# Designing a nanobody against KhpA

The target was the bacterial RNA-binding protein KhpA: MKEFLAYIIKNLVDRPEEVRIKEVQGTHTIIYELSVAKPDIGKIIGKEGRTIKAIRTLLVSVASRNNVRVSLEIMEEK

The starting binder was a nanobody (VHH): EVQLVESGGRLVRTGGSLRLSCAASGDTSSIAIMGWFRQAPGKEREVVAEIIRRGGDTWHADFVKGRFTISRDNAKNTVYLQMNSLKPEDTAVYYCAASTRRGGRLSPLHWGQGTQVTVSS

Backbone model:
């Protein structure tokens, strides 16, 4: 799942080398903490949030086949 | 440096209800996932339910589905397990656990000391 997410994100952004994905894992839950270059955040979210919603839908579908709950969190630099 | 303290375990009759609490202290801002596990005598510790702190998404094991509900109060750094329709096979020590962001790719779970739940026939 992490590699799948990385592939999608790296193809959506201008600075794929700055893409970082951290996995926080429970027993049947996973959080992916996504960091991208600040100018690329809008590209992940998309117009009216349509892109990030689509990405979350795909992750949920893949996770449910494996009996896992997944959350995708976009981490912003302070 | 996360500390977890469970409470609320006691003796109840079959069909009864009980609510467990787990209060977190210390570096609570690093906590991302909390959950409940249980261990019956002579059995391995097993996951009962998990909750993602941000957003509140939950997962419940099939053997408790419809009977137990995990919930949280982030202002109090506390998670709860509401247990309904209790059965003798639910008798176990119940443990609170937390996964933190500081543990790299796969955080080791931080554990409480446990609270005993006993369900009599």
């Amino acid at each position: 799942m992490k590699e799948f997410l990385a592939y999608i994100i790296k193809n959506l952004v201008d600075r794929p080398e700055e893409v970082r994905i951290k996995e926080v894992q429970g027993t049947h839950t996973i959080i992916y903490e996504l960091s991208v270059a600040k100018p690329d955040i809008g590209k992940i979210i998309g117009k009216e949030g349509r892109t990030i919603k689509a990405i979350r839908t795909l992750l949920v579908s893949v996770a449910s086949r494996n009996n896992v709950r997944v959350s995708l969190e976009i981490m912003e630099e302070k | 440096e996360v500390q977890l303290v469970e409470s609320g375990g006691r003796l109840v009759r079959t069909g009864g209800s009980l609510r467990l609490s787990c209060a977190a202290s210390g570096d609570t801002s690093s906590i991302a996932i909390m959950g409940w596990f249980r261990q019956a005598p002579g059995k391995e510790r097993e996951v009962v339910a998990e909750i993602i702190r941000r957003g509140g998404d939950t997962w419940h094991a099939d053997f408790v589905k419809g009977r137990f509900t995990i919930s949280r109060d982030n202002a109090k750094n506390t998670v709860y397990l509401q247990m309904n329709s209790l059965k003798p096979e639910d008798t176990a020590v119940y443990y609170c656990a937390a996964s933190t962001r500081r543990g790299g790719r796969l955080s080791p779970l931080h554990w409480g000391q446990g609270t005993q739940v006993t369900v009599s026939s």

The site lay on KhpA's strands and adjoining loops. Target residues K22 to Q25 led into a loop of G26, T27 and H28, followed by a strand carrying T29, I30, I31 and E33. Loop residue N67 and strand residues R69, V70, S71 and E73 completed the surface. Numbering is sequential along each chain and follows no antibody scheme.

Every structure here was modeled, and every outcome was predicted rather than measured. Each mutant was made from, and compared with, the best design so far, called the current lead. The first lead was the starting nanobody, which had no reliable pose on the target.

## The three CDR loops

The first mutant combined I33R in CDR1, I52T in CDR2 and T100D in CDR3, and it lowered predicted affinity relative to the start. Two hydrophobic side chains had been removed and two charges added, but neither design could be placed with confidence, so no contacts explained the result.

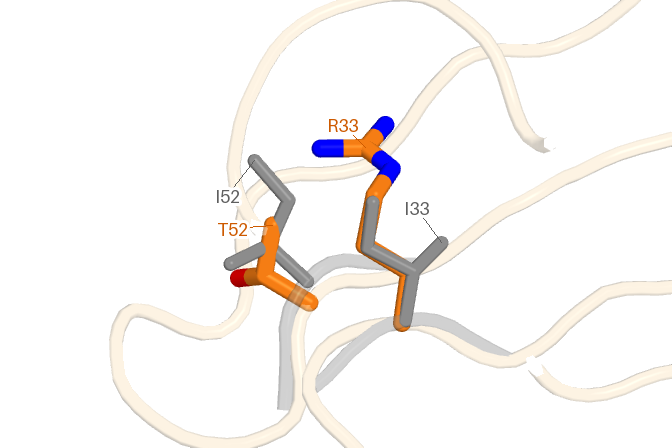
Close-up of I33R and I52T with the old binder laid onto the new pose, in the close-ups' shared colors: old side chains gray, new ones orange and target residues, where near enough to draw, blue. Dashes in these pictures mark polar contacts in a single prediction; the text counts only contacts that most of the models share.

For S99I with L106Y, both in CDR3, the model expected binding to rise. A credible pose emerged, in which I99 grazed target V24, Q25 and G26, while Y106 made no lasting contact. A hydrophobic side chain plausibly suited the neighborhood of V24, although this mutant could not separate the two mutations. Both were carried forward.

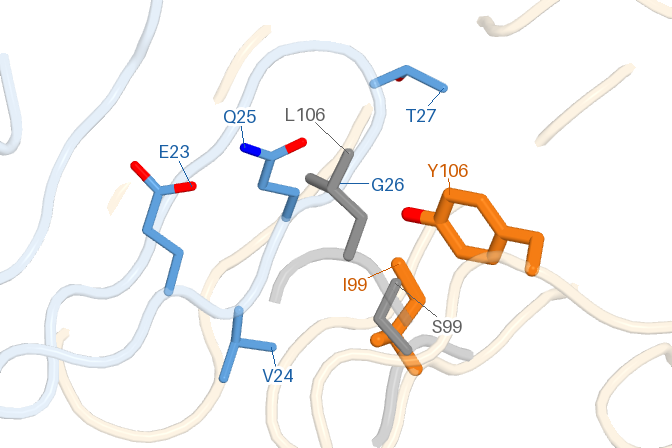
S99I and L106Y beside target residues E23 to T27.

In silico, G55D in CDR2 sharply lowered affinity. G55 had made no steady contact, yet with aspartate there the pose became uncertain. The added charge or the lost backbone freedom may have been a poor fit for the loop as it then stood.

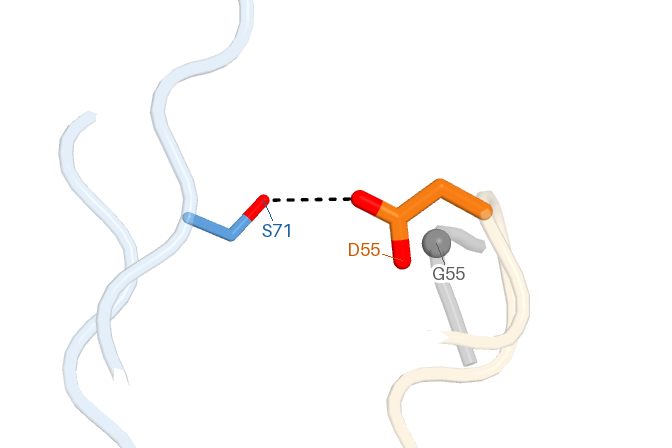
G55D near target S71.

With the current lead as the baseline, S107G in CDR3 greatly reduced predicted affinity. The model could no longer settle on a pose, although S107 had not steadily touched the target. Contacts gave no explanation; extra loop flexibility was one possibility.

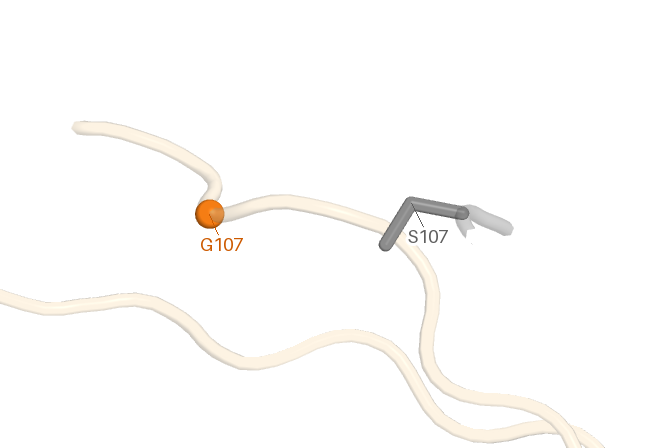
S107G, with the mutant laid onto the earlier design's pose.

## The target's T27 loop and S71 strand

For L109Y in CDR3, binding was expected to rise. Leucine had made no stable contact, whereas tyrosine hydrogen-bonded to both the backbone and the side chain of target T27. Elsewhere, binder I33 gained packing against target T29 and binder R101 gained a backbone hydrogen bond to target K22, while binder E50 lost a hydrogen bond to T27. A ring bearing a polar group seemed to suit this small, polar loop. Y109 joined the lead.

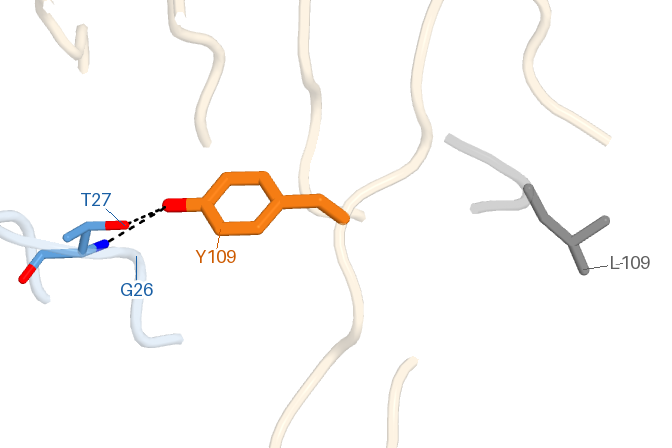
L109Y beside target G26 and T27, with the old binder laid onto the new pose.

In silico, the CDR2 mutations R54S, G55D and D57S together raised affinity. R54 had lain against target E73, and S54 now hydrogen-bonded to it. D55 made a new hydrogen bond to target S71, and position 57 went from brushing target V70 and S71 to brushing R69. Short polar side chains appeared to match this strand well.

All three were kept, including the G55D that had been so costly alone. Perhaps removing D57 avoided crowding two negative charges, or removing R54 let the loop settle differently. The value of a mutation evidently depended on its neighbors.

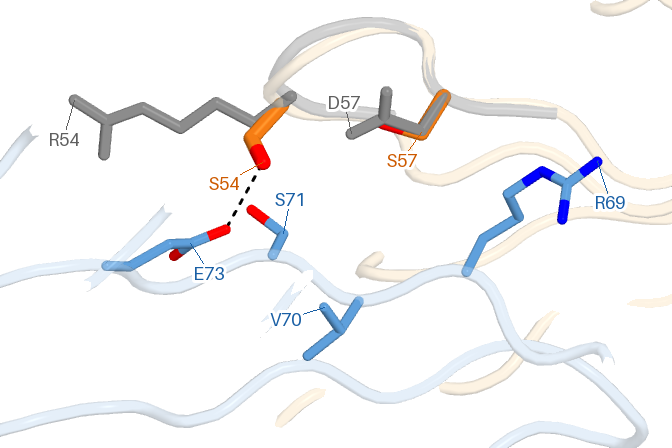
R54S and D57S with target R69, V70, S71 and E73.

## CDR3 along target V24 to G26

Tried again with the updated lead as the baseline, S107G left predicted affinity about the same. Where serine had made no steady contact, G107 lightly touched target Q25. Binder R105 also packed against Q25, and the backbone of binder Y106 hydrogen-bonded to that of Q25. The extra contacts brought no clear benefit and S107 stayed, but a mutation that had been damaging was now tolerated.

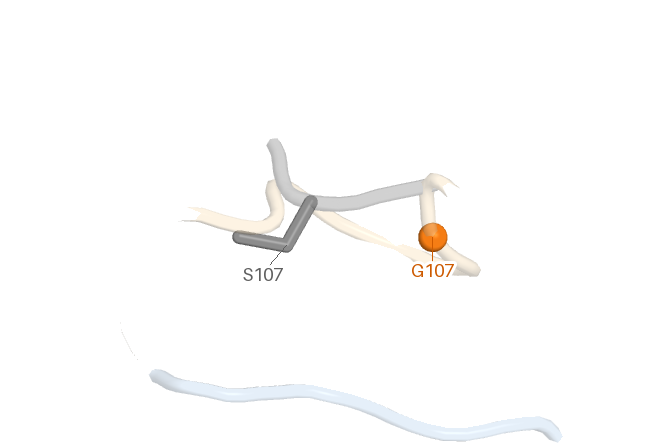
S107G, with no target residue close enough to draw.

For the reversion I99S, the model expected binding to fall steeply. Serine exchanged isoleucine's light touch on target V24 to G26 for a hydrogen bond to the Q25 backbone, and binder I33 and Y109 gained packing on target Q25 and G26, respectively. These gains did not compensate. The single mutation showed that I99 mattered in its own right, perhaps because its hydrophobic bulk supported CDR3 next to V24.

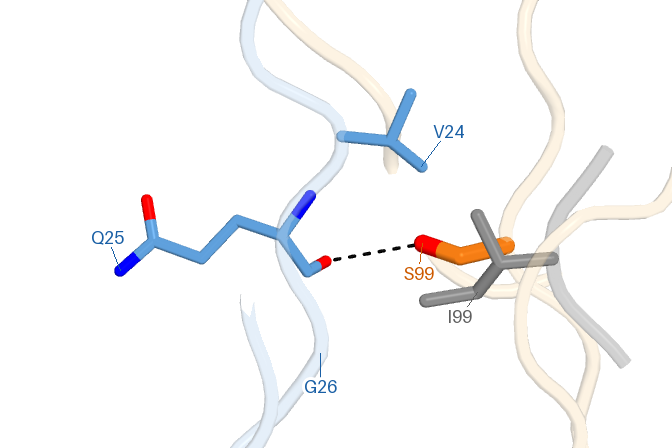
I99S beside target V24, Q25 and G26.

## CDR2 and CDR3 across the target's strands

In silico, W59T in CDR2 with G104R in CDR3 lowered affinity severely. W59 had rested against target H28, N67 and R69 and hydrogen-bonded to N67, while G104 had skimmed target K22 and E23. The mutant had no dependable pose. Threonine probably could not replace the broad indole ring, but a bulky positive side chain near K22 might also have hurt.

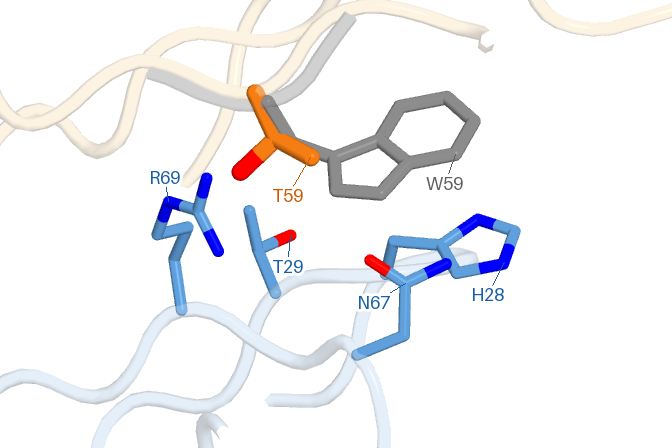
W59T laid onto the earlier design's pose, with target H28, T29, N67 and R69.

Against the current lead, E50S in CDR2 with I99Y in CDR3 caused a large drop in predicted affinity, and no convincing pose remained. E50 had packed against target G26, T27 and T29, and had hydrogen-bonded to the backbone of T27, H28 and T29 and to the T29 side chain. A carboxylate can gather several donors from a loop, which the shorter serine was unlikely to do. Tyrosine might also have been too large for position 99, so the blame could not be assigned.

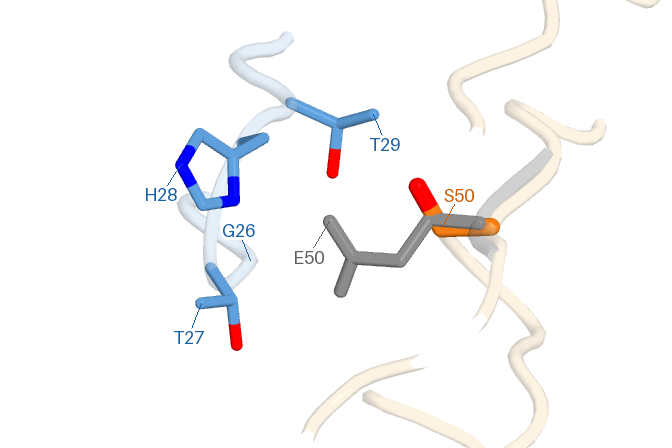
E50S laid onto the earlier design's pose, with target G26 to T29.

For I52W in CDR2 with R101K in CDR3, binding was expected to fall a long way. I52 had nestled against target T29, I31, V70 and S71. R101 had formed salt bridges with target E33 and E73, besides its backbone bond to K22. The mutant could not be reliably placed. Tryptophan may have overfilled the space, lysine may have lacked arginine's ability to span both glutamates, or both.

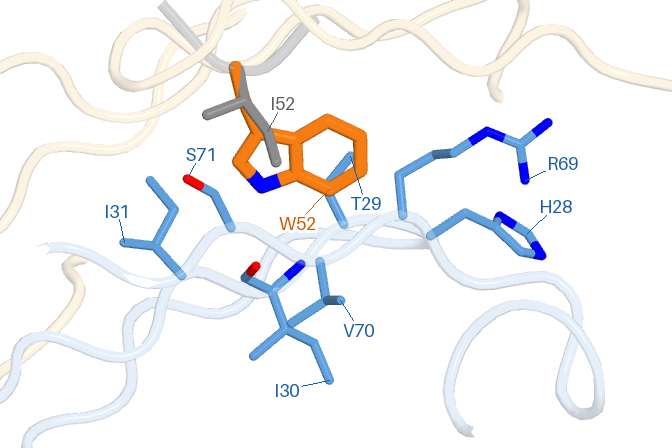
I52W laid onto the earlier design's pose, with target H28 to I31 and R69 to S71.

In silico, R53I in CDR2 with G103S in CDR3 raised affinity. Position 53 had no steady target contact before or after, and S103 added only a glancing touch on target K22. The contacts did little to explain the gain, which may have come from loop shape or reduced positive charge. Both mutations entered the lead.

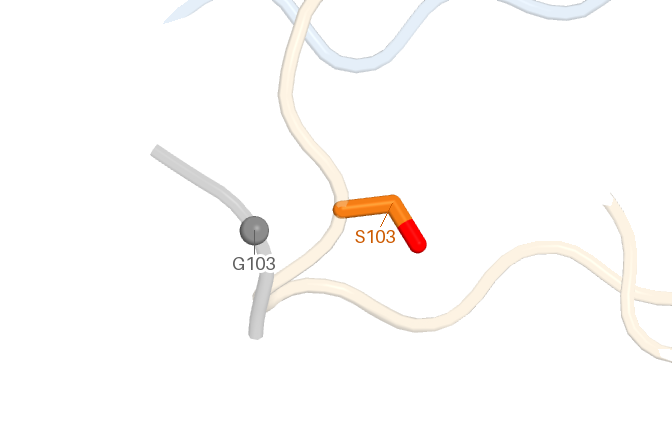
G103S, with no target residue close enough to draw.

Relative to this lead, I99T lowered predicted affinity. Threonine still grazed target V24 and Q25 but no longer G26, and binder I33 and Y109 again picked up packing on Q25 and G26. The penalty was milder than serine's had been, consistent with threonine keeping part of isoleucine's branched, nonpolar bulk.

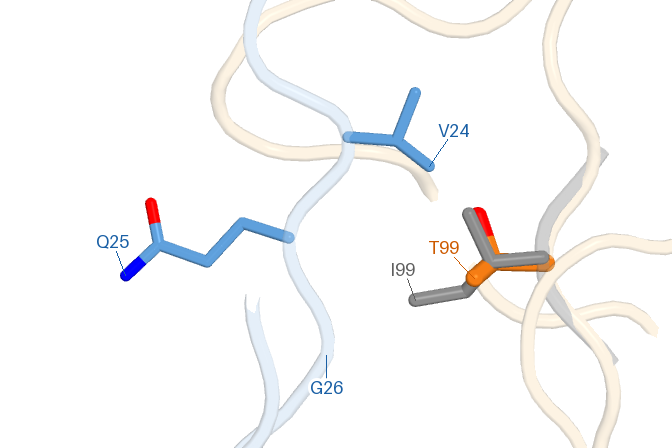
I99T beside target V24, Q25 and G26.

For W59S with R101N, the model expected binding to fall heavily. The mutant lacked both the ring that had packed against target H28 and N67 and the positive charge that had paired with target E33 and E73, and its pose was unresolved. Small polar residues probably could do neither job, though the separate costs remained unknown.

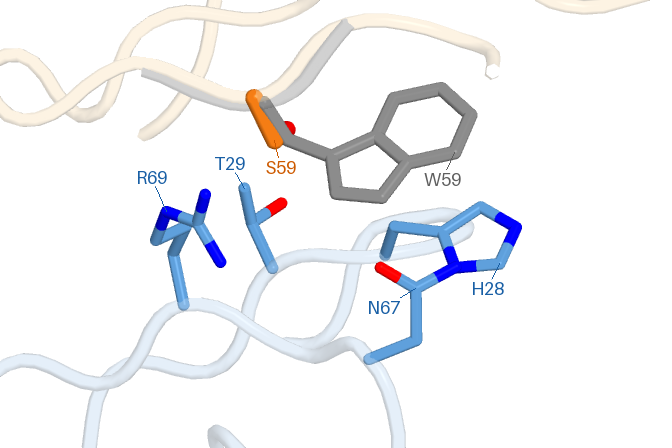
W59S laid onto the earlier design's pose, with target H28, T29, N67 and R69.

## Around target V24, T27 and I31

In silico, A32M in CDR1 with Y109F in CDR3 lowered affinity. Methionine packed against target V24 and I31, which alanine had only grazed. Phenylalanine, lacking the hydroxyl, lost the hydrogen bonds to target T27 and merely brushed G26 and T27. Binder E50 regained its bond to T27 and binder I52 gained packing on target R69, but binder W59 lost its bond to the backbone of target N67. Either lost polarity at 109 or added bulk at 32 could have been responsible.

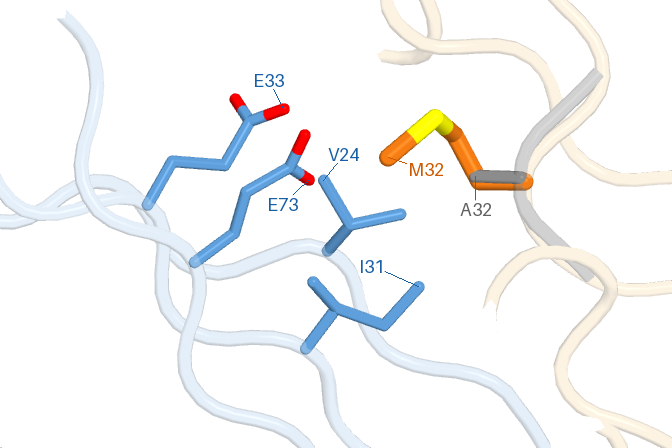
A32M with target V24, I31, E33 and E73.

With the current lead as the baseline, the CDR3 mutations I99L, S103H and Y109Q reduced predicted affinity. L99 packed against target V24, but H103 and Q109 lost their predecessors' contacts with target K22 and T27. Binder G104 formed a backbone-to-backbone hydrogen bond with target Q25, binder Y106 settled against target G26, and binder I33 lost its packing on V24. The pattern suggested a rearranged CDR3, with no single mutation clearly at fault.

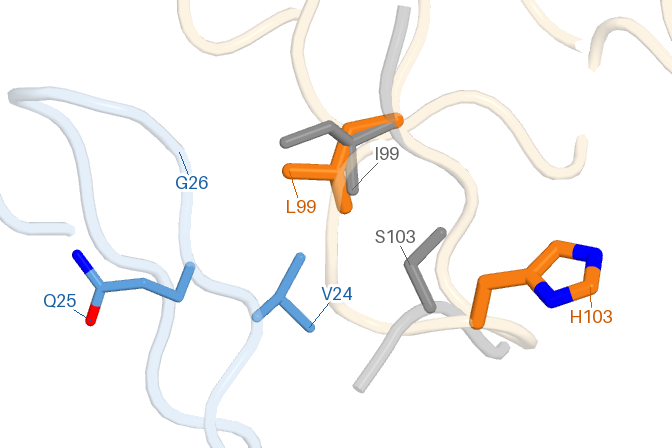
I99L and S103H with target V24, Q25 and G26.

For T58Q in CDR2 with Y109H in CDR3, the model expected binding to hold roughly steady. Position 58 kept its hydrogen bond to target R69, understandably, since the binder's backbone made it. H109 only just reached target T27, losing tyrosine's hydrogen bonds, while binder E50 regained one to T27. Tyrosine's bonds therefore seemed replaceable, at least with another polar ring in place. The lead was unchanged.

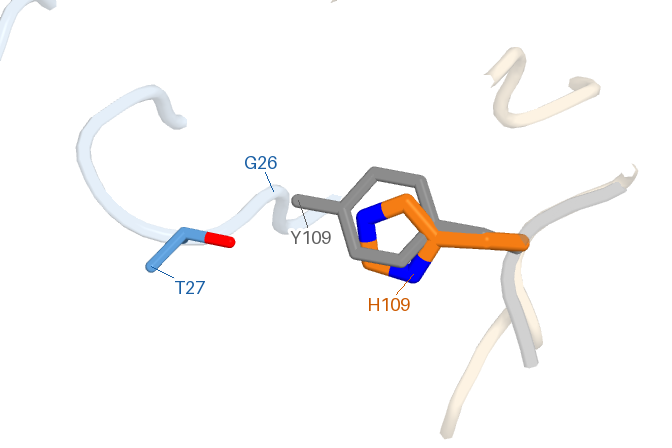
Y109H beside target G26 and T27.

In silico, A32W in CDR1 lowered affinity drastically. Alanine had sat just within reach of target V24 and I31, and with tryptophan the model found no trustworthy pose. Crowding was the likely cause, a reading also compatible with the smaller loss in the mutant carrying A32M.

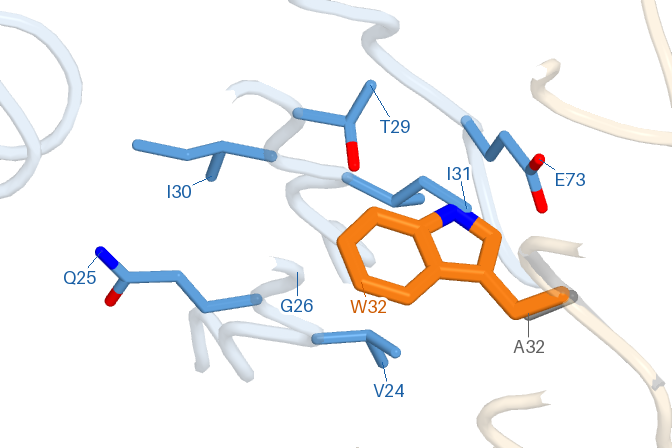
A32W laid onto the earlier design's pose, with target V24 to G26, T29 to I31 and E73.

## The whole interface

The best design overall carried R53I, R54S, G55D, D57S, S99I, G103S, L106Y and L109Y: EVQLVESGGRLVRTGGSLRLSCAASGDTSSIAIMGWFRQAPGKEREVVAEIIISDGSTWHADFVKGRFTISRDNAKNTVYLQMNSLKPEDTAVYYCAAITRRSGRYSPYHWGQGTQVTVSS

It was predicted to bind far better than the start, and its interface was modeled with confidence.

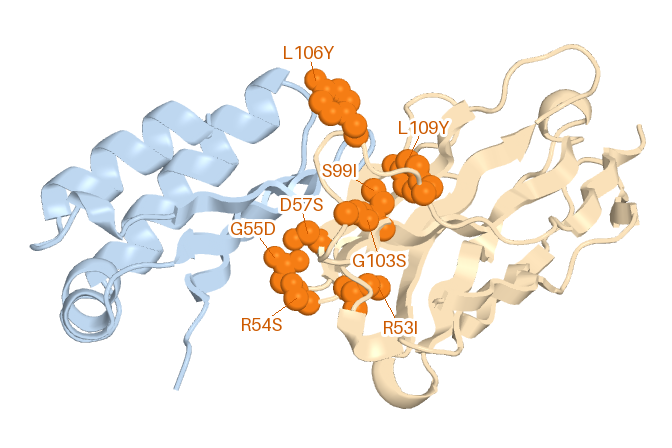
The final complex, with the target pale blue, the binder pale orange and the side chains that differ from the start as orange spheres.

The predictions favored a binder that covered target T29 and I31 with medium-sized hydrophobic side chains, I33 and I52. At the target's T27 loop, they favored the carboxylate of E50 and a polar ring at 109, either tyrosine or, alongside T58Q, histidine, with framework V47 packing against T27. Binder W59 supplied a broad aromatic surface for target H28 and N67, and binder R101 a positive charge for target E33 and E73. The case for positions 33, 50, 52, 59 and 101 rested on contacts and combined mutants, since none was changed alone.

Along target S71 and E73, the preferred binder residues were short and polar, S54 and D55 in company with S57, while position 58 held target R69 through its backbone. Single mutations argued for isoleucine at 99 over serine or threonine, despite its light contact. The predictions discouraged large side chains at 32 and probably 52, shortening E50, W59 or R101, and introducing D55 without its accompanying CDR2 mutations.